# A nanobody against ribonuclease VapC

The nanobody covered a largely helical surface of ribonuclease VapC. Two helical stretches and their neighbouring loops presented a mixture of histidines, arginines, aspartates and hydrophobic side chains, which the binder met with both its CDR loops and its framework.

Target sequence: MRALLDVNVLIALLDAAHIHHRAAHHWLAQQSDGWATCPITVNGCLRILSQPGYPGALPIADIAGRLTDATDSRSHAFWPDSLDLLHNNSLDWTKVIGHRQITDVYLLALAVDHDGCFATFDRRIQHKVLHSAREEHLIMIPGR

Starting nanobody: EVQLVESGGGLVQAGGSLRLSCVASGIKLSNRMLAWYRQPPGNERDWVATIHYGQTGVADSVKGRFTVSRDNAKNTLYLQMNSLEPEDTATYYCWDMKDTIWGQGTLVTVSS

Computed backbone of the complex, before any changes:
């Protein structure tokens, strides 16, 4: 399955000095189906890497150029925002307990809609929040 | 067609040095995230070093001994390996994140 990469995975991949760079890079190098981004993950990556407090922060234009270069390939797919969670019959809102889970629920739903998976370092949700999701649709990348 | 071709491997005595090269065709290496991996005999491939623009990272096991660099004019990625140890014996591969492409590998054998 093509993997929609969470913001934390994208950051780790693009920053060779990141504590999780090896884990993200090694995991992606083992995948045969490529990777994906969406507006939320692109925007999130740009915002975090450009923050003045980020170690080795770069100007926004430089980060955007790096992301443009990385995503201009056959290994990459862009998945536009196509879902309305408020009118999604597969979503069980009773299983969404914390506010920090909301974005991950959307990203999982988007990945499932594309027959892909959602890959993250930080498992905040279970796949059972969506009736259409299975265990293989939510991948936790080992931090090491 | 995009291709990555490694060279510069060989037999070297412990404490010696080698420089590996990875020449690309069909793409420009400038601005890409490129990595070296190695596969010791009977083991899985493991990350060695990454270069992205001017930023580099190296695995803890080779820190201070291995240096990754890029020559954009020659479209070539390098791995300078110093103070080689028998544990560095492996097939070394270059990898391009953007197109998820592997080279064919070059064998490095470090004898005691």
């Amino acid at each position: 399955m093509r993997a929609l990469l969470d913001v934390n995975v994208l950051i780790a991949l693009l920053d060779a000095a990141h504590i999780h760079h090896r884990a993200a890079h090694h995991w992606l190098a083992q995948q045969s189906d490529g990777w994906a981004t969406c507006p939320i993950t692109v925007n999130g990556c740009l915002r975090i890497l450009s923050q003045p407090g980020y170690p080795g922060a770069l100007p926004i234009a430089d980060i955007a150029g790096r992301l443009t270069d990385a995503t201009d390939s056959r290994s990459h797919a862009f998945w536009p925002d196509s879902l309305d969670l408020l009118h999604n019959n597969s979503l069980d809102w009773t299983k969404v307990i914390g506010h920090r889970q909301i974005t991950d629920v959307y990203l999982l739903a988007l990945a499932v809609d594309h027959d892909g998976c959602f890959a993250t370092f930080d498992r905040r949700i279970q796949h059972k929040v969506l009736h259409s999701a299975r265990e293989e649709h939510l991948i936790m990348i080992p931090g090491r | 067609e995009v291709q990555l071709v490694e060279s510069g491997g060989g037999l070297v005595q412990a404490g010696g040095s080698l420089r590996l090269s990875c020449v690309a065709s069909g793409i420009k290496l400038s601005n890409r995230m490129l990595a070296w991996y190695r596969q010791p005999p009977g083991n899985e491939r493991d990350w060695v070093a990454t270069i992205h623009y001017g930023q580099t990272g190296v695995a803890d096991s080779v820190k201070g001994r291995f240096t990754v660099s890029r020559d954009n004019a020659k479209n070539t990625l390098y791995l300078q390996m110093n103070s080689l140890e028998p544990e560095d014996t492996a097939t070394y591969y270059c990898w391009d994140m953007k197109d998820t492409i592997w080279g064919q590998g070059t064998l490095v054998t470090v004898s005691s």

All structures and outcomes here are computed predictions, unverified by experiment. Residues are numbered sequentially along each chain, without an antibody numbering scheme. Each trial made substitutions in the reference, meaning the best binder so far, and was compared with it.

## Target H21 and the stretch from D69 to S73

Trial 1 made T50->D in CDR2, where the threonine had rested against target A16 and H21 and hydrogen-bonded to H21. The variant was predicted to come out far behind the reference. No reliable pose emerged, but a charged carboxylate may have been costly to shield from water in this spot.

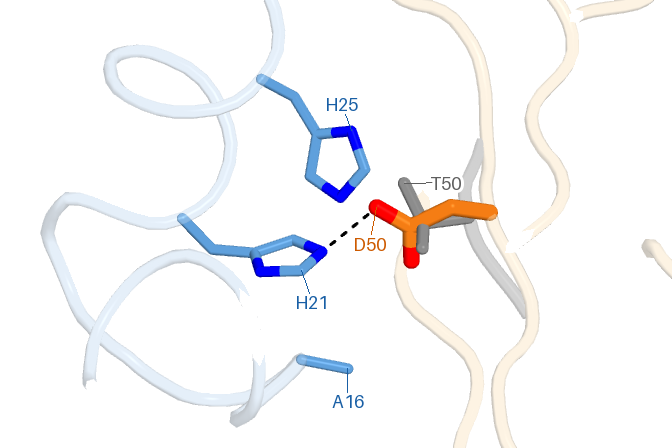
T50->D near target A16, H21 and H25, with the old side chain gray, the new one orange and target residues blue. The close-ups each come from a single predicted structure, whose polar contacts are dashed; the discussion ignores those that don't recur across predictions.

Trial 2 combined Q55->H in CDR2 with K98->N in CDR3. The glutamine had hydrogen-bonded to target D15 and the A16 backbone, while the lysine had lain along target D69, A70, D72 and S73, forming a salt bridge with D72. Predicted association was strongly disfavored, and the complex could not be modelled with confidence. Losing the salt bridge was a plausible cause, though the substitutions could not be separated.

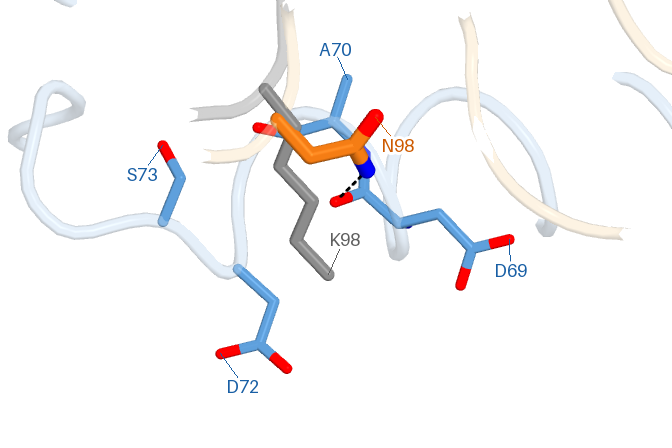
K98->N beside target D69, A70, D72 and S73.

Trial 3 paired G57->T, at a CDR2 glycine that only grazed target A16, with K98->L, at the lysine bridging to target D72. Together they weakened predicted affinity and left the pose uncertain. Leucine offered the aspartate no charge partner, but the bulk added at position 57 may also have mattered.

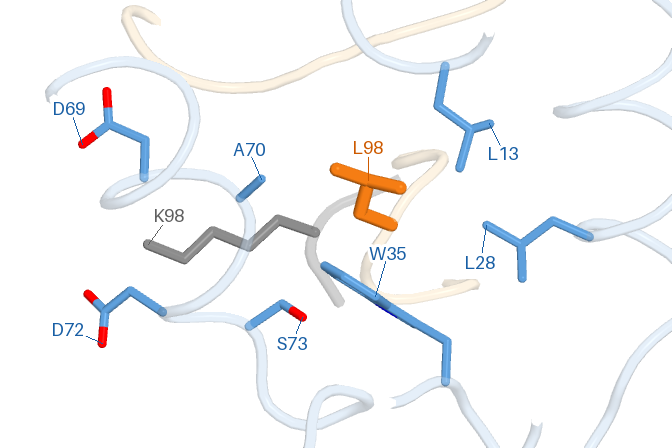
K98->L with target L13, L28, W35, D69, A70, D72 and S73.

## CDR2 against target R66

Trial 4 made Y53->E, replacing a tyrosine that lay on target R66 and hydrogen-bonded to D69. This design fell far behind the reference in the predictions, with no dependable pose. Glutamate probably put a repelling charge where D69 had found a hydrogen-bond donor.

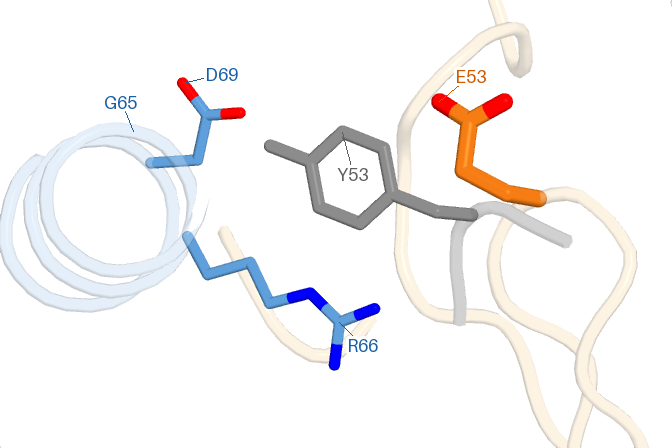
Y53->E near target G65, R66 and D69.

Trial 5 made H52->D. The histidine had touched target R66 and hydrogen-bonded to the L14 backbone. With aspartate, computed association was heavily disfavored and the binder could not be placed reliably. Pairing with R66 might have seemed attractive, but the cost of partly burying an acid may have outweighed it.

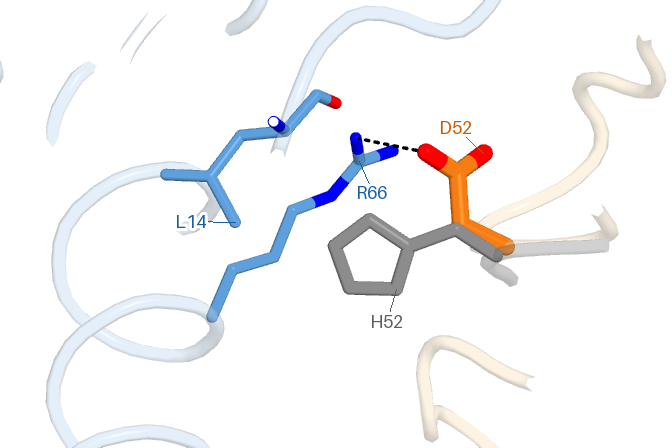
H52->D with target L14 and R66.

## Binder position 33 and the CDR3 edge

Trial 6 combined M33->F in CDR1 with T50->Y. The methionine had contacted target L13, L14 and H21, and the threonine A16 and H21. The pair sharply reduced predicted affinity and gave no trustworthy pose. Aromatic rings at both positions may have crowded H21, although either alone could have been responsible.

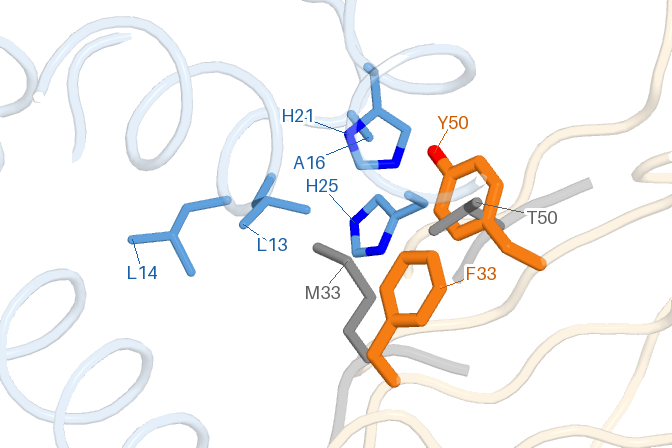
M33->F and T50->Y with target L13, L14, A16, H21 and H25.

Trial 7 made M33->I, at the same methionine, with D99->E in CDR3, where the aspartate had only brushed target S73, R74 and S75. The variant was predicted to come out ahead and became the reference, carrying both substitutions forward.

The isoleucine now touched target A70, and the glutamate lay against R74. Binder H52 gained a hydrogen bond to target D69 and binder Q55 one to R66, while binder Y37 lost some contact with target H25 and H26. The binder appeared to have settled toward the R66–R74 side. A compact branched residue and a longer acid could each have helped, but neither was tested alone.

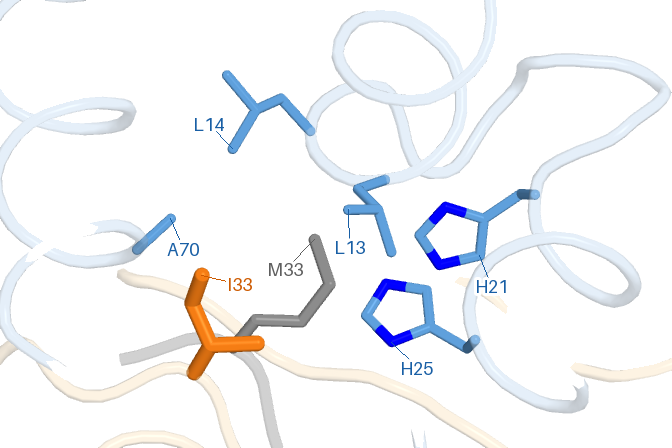
M33->I with target L13, L14, H21, H25 and A70.

Trial 8 made K98->H. In the new reference, the lysine formed a salt bridge with target D72 and a backbone hydrogen bond with R74. For the histidine variant, modelled association was strongly disfavored. The ring lay against target D69 and A70, the salt bridge vanished, and binder I33 and H52 lost their contacts with A70 and D69 respectively. New contacts elsewhere, including with target L28, did not compensate. A shorter, mostly neutral side chain seemed a poor partner for D72.

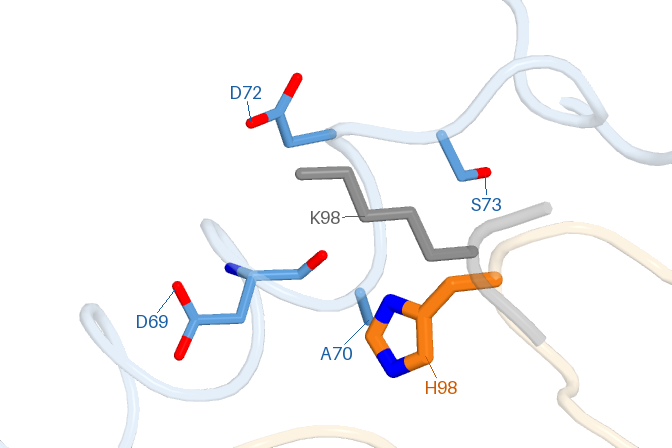
K98->H beside target D69, A70, D72 and S73.

## CDR2 and its neighbours

Trial 9 made H52->I, removing a histidine that by then touched target R66 and hydrogen-bonded to D69. Predicted affinity stayed about the same, and the reference was kept. Isoleucine nestled against target L14, A16 and R66, and binder Q55 regained hydrogen bonds to D15 and the A16 backbone, while binder E99 lost contact with R74. These changes apparently balanced, suggesting that position 52 tolerated a hydrophobic residue far better than an acid.

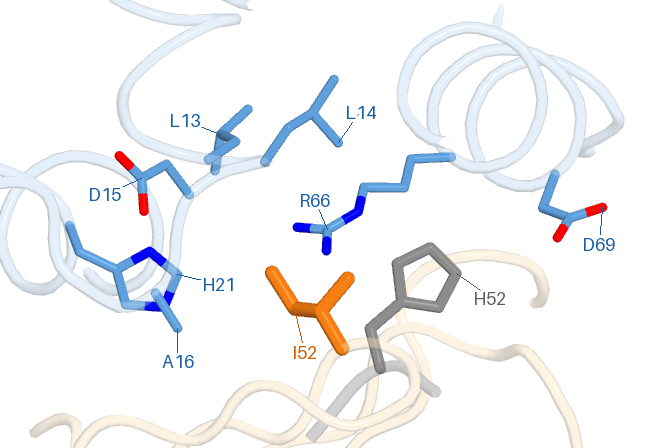
H52->I with target L13, L14, D15, A16, H21, R66 and D69.

Trial 10 combined I33->V, shortening the side chain on target A70, with Y53->I, replacing the ring that lay on R66 and hydrogen-bonded to D69. The design was computed to fall far behind, and its pose was unresolved. Isoleucine could not donate a side-chain hydrogen bond to D69, and valine may have filled its space less well; their shares were unknown.

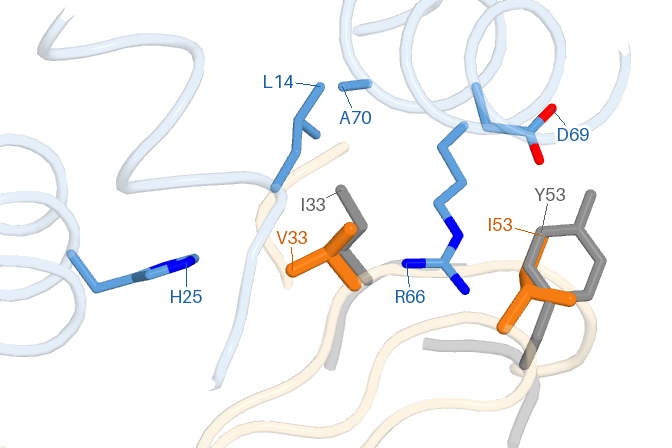
Y53->I and I33->V with target L14, H25, R66, D69 and A70.

Trial 11 made G57->R, at the glycine just within reach of target A16. Predicted association was much less favorable, with no credible pose to explain why. The arginine may have been too large, or the binder's backbone may have needed glycine's flexibility.

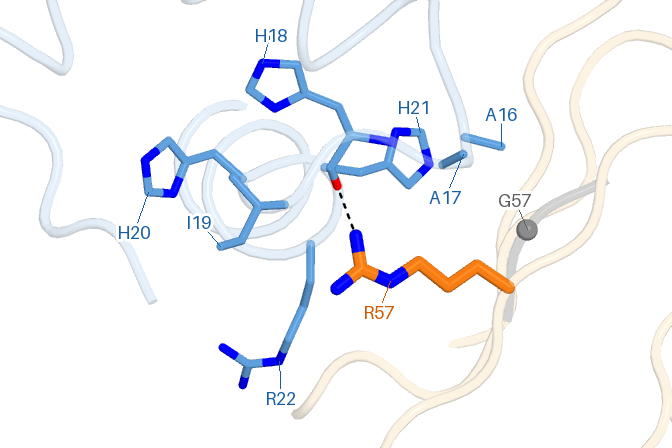
G57->R beside the target segment from A16 to R22.

Trial 12 paired T50->D, at the threonine on target H21, with E99->D, at the glutamate on R74. Together they greatly weakened predicted affinity. Binder D50 kept a hydrogen bond to H21 but no longer packed against it, and D99 still touched R74. Binder Q55 lost its packing on target A16, and binder T100 its hydrogen bonds to S73 and S75. Given trial 1, position 50 was the likelier cause, suggesting that a hydrogen bond alone was insufficient there.

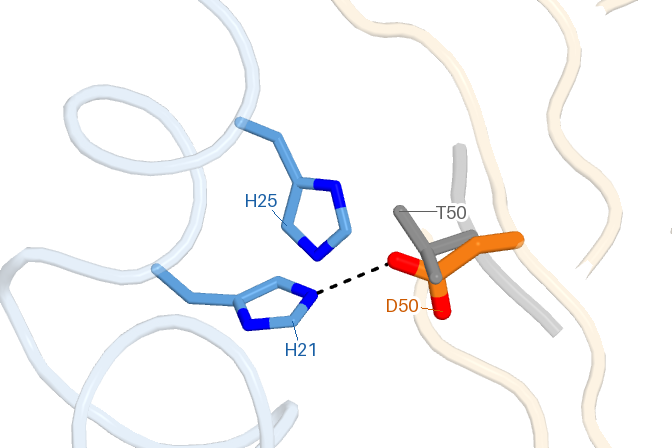
T50->D with target H21 and H25.

## The site at target G65, R66 and D69

Trial 13 made Y53->F, keeping the ring that lay against target R66 and D69 but removing the hydroxyl bonded to D69. It came out far behind the reference in the modelling, without a convincing pose. So small a chemical change pointed to that hydrogen bond as important.

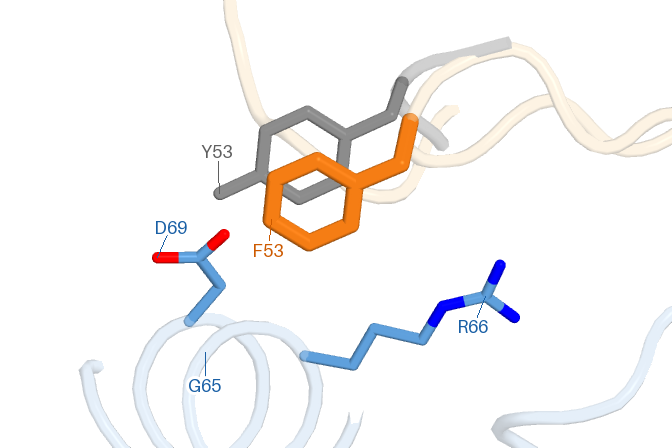
Y53->F near target G65, R66 and D69.

Trial 14 made Y53->R, at the same tyrosine on target R66 and D69. For this binder, predicted association was strongly favored, and it became the reference. The arginine ran along target G65 and R66 and formed a salt bridge with D69. Binder H52 gained a backbone hydrogen bond to R66, while binder T100 lost its bond to S73. Every variant at position 53 fitted the inference that D69 wanted a donor, preferably a positive one, despite the neighbouring R66.

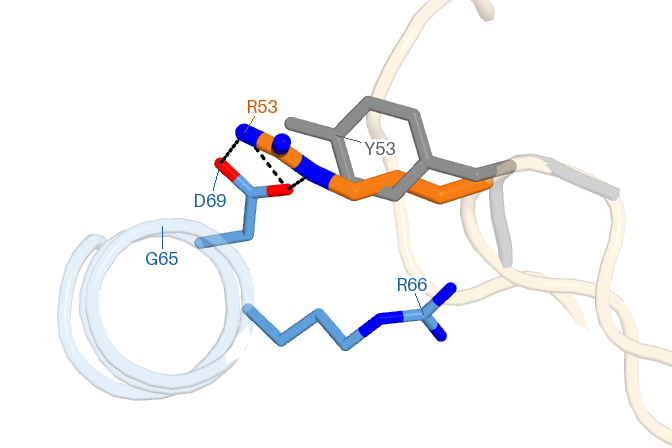
Y53->R near target G65, R66 and D69.

## CDR3 along target D72 to S75

Trial 15 made M97->L. The methionine had touched target W35, and its backbone had hydrogen-bonded to S73. The substitution left predicted affinity essentially unchanged and was not carried forward. Leucine kept the backbone bond but lost W35, while binder T100 gained a bond to the target S75 backbone. The W35 contact therefore seemed dispensable.

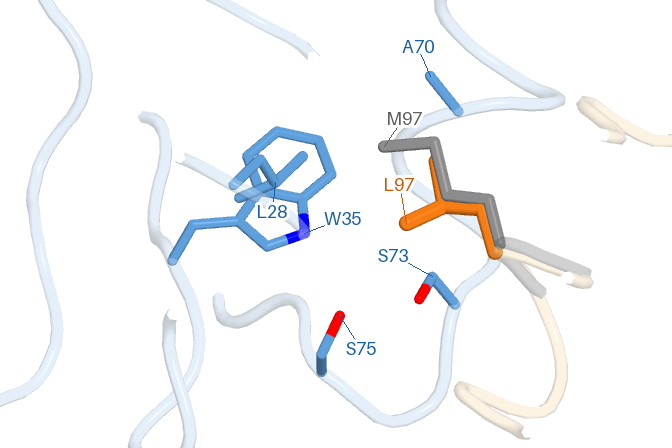
M97->L with target L28, W35, A70, S73 and S75.

Trial 16 combined N31->R in CDR1, where the asparagine had scarcely met target D69, with K98->H, at the lysine paired with target D72. The variant was predicted to come out behind the reference. The arginine also made little contact with D69. The histidine hydrogen-bonded to the D69 and D72 backbones but formed no salt bridge, and binder T100 lost its bond to S75. The missing charge pair echoed trial 8, although position 31 may have contributed.

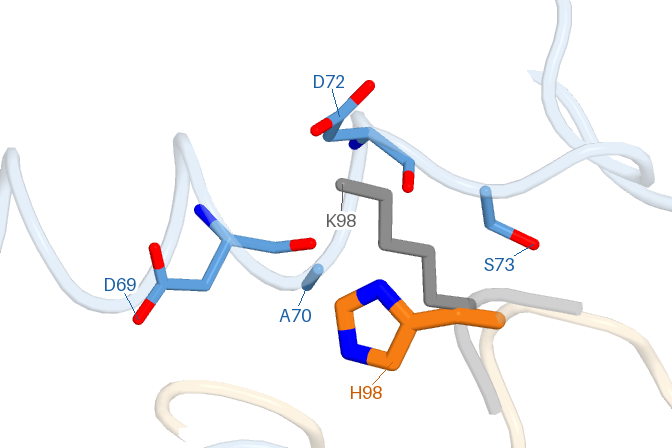
K98->H beside target D69, A70, D72 and S73.

## The whole interface

The best design came from trial 14 and carried M33->I, Y53->R and D99->E. It was predicted to bind far better than the starting nanobody, with a confidently modelled interface.

Final nanobody: EVQLVESGGGLVQAGGSLRLSCVASGIKLSNRILAWYRQPPGNERDWVATIHRGQTGVADSVKGRFTVSRDNAKNTLYLQMNSLEPEDTATYYCWDMKETIWGQGTLVTVSS

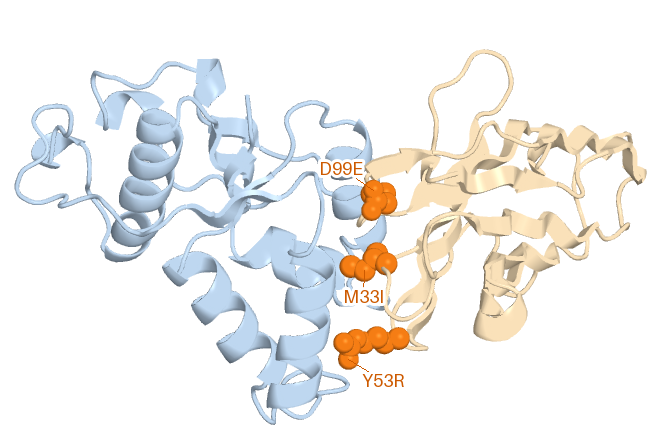
The final complex, with the target pale blue, the binder pale orange and side chains differing from the start shown as orange spheres.

The predictions favored long, positive side chains facing the target's aspartates: binder R53 for D69 and binder K98 for D72. They also favored I33 against target A70 together with E99, which formed a salt bridge with target R74 in the final model. Small, neutral T50 suited target H21, and glycine was the safest choice at 57. Position 52 accepted histidine or isoleucine, and position 97 methionine or leucine.

The binder's framework supplied further modelled contacts that no trial varied: W47 on target H21 and R22, Y37 and W102 on A29, and salt bridges from D46 to R22 and from D60 to R144.

The predictions argued against acids at binder positions 50, 52 and 53, aromatic rings at 33 and 50 together, and arginine at 57. They also disfavored leaving target D69 without a donor at 53, or target D72 without a positive partner at 98.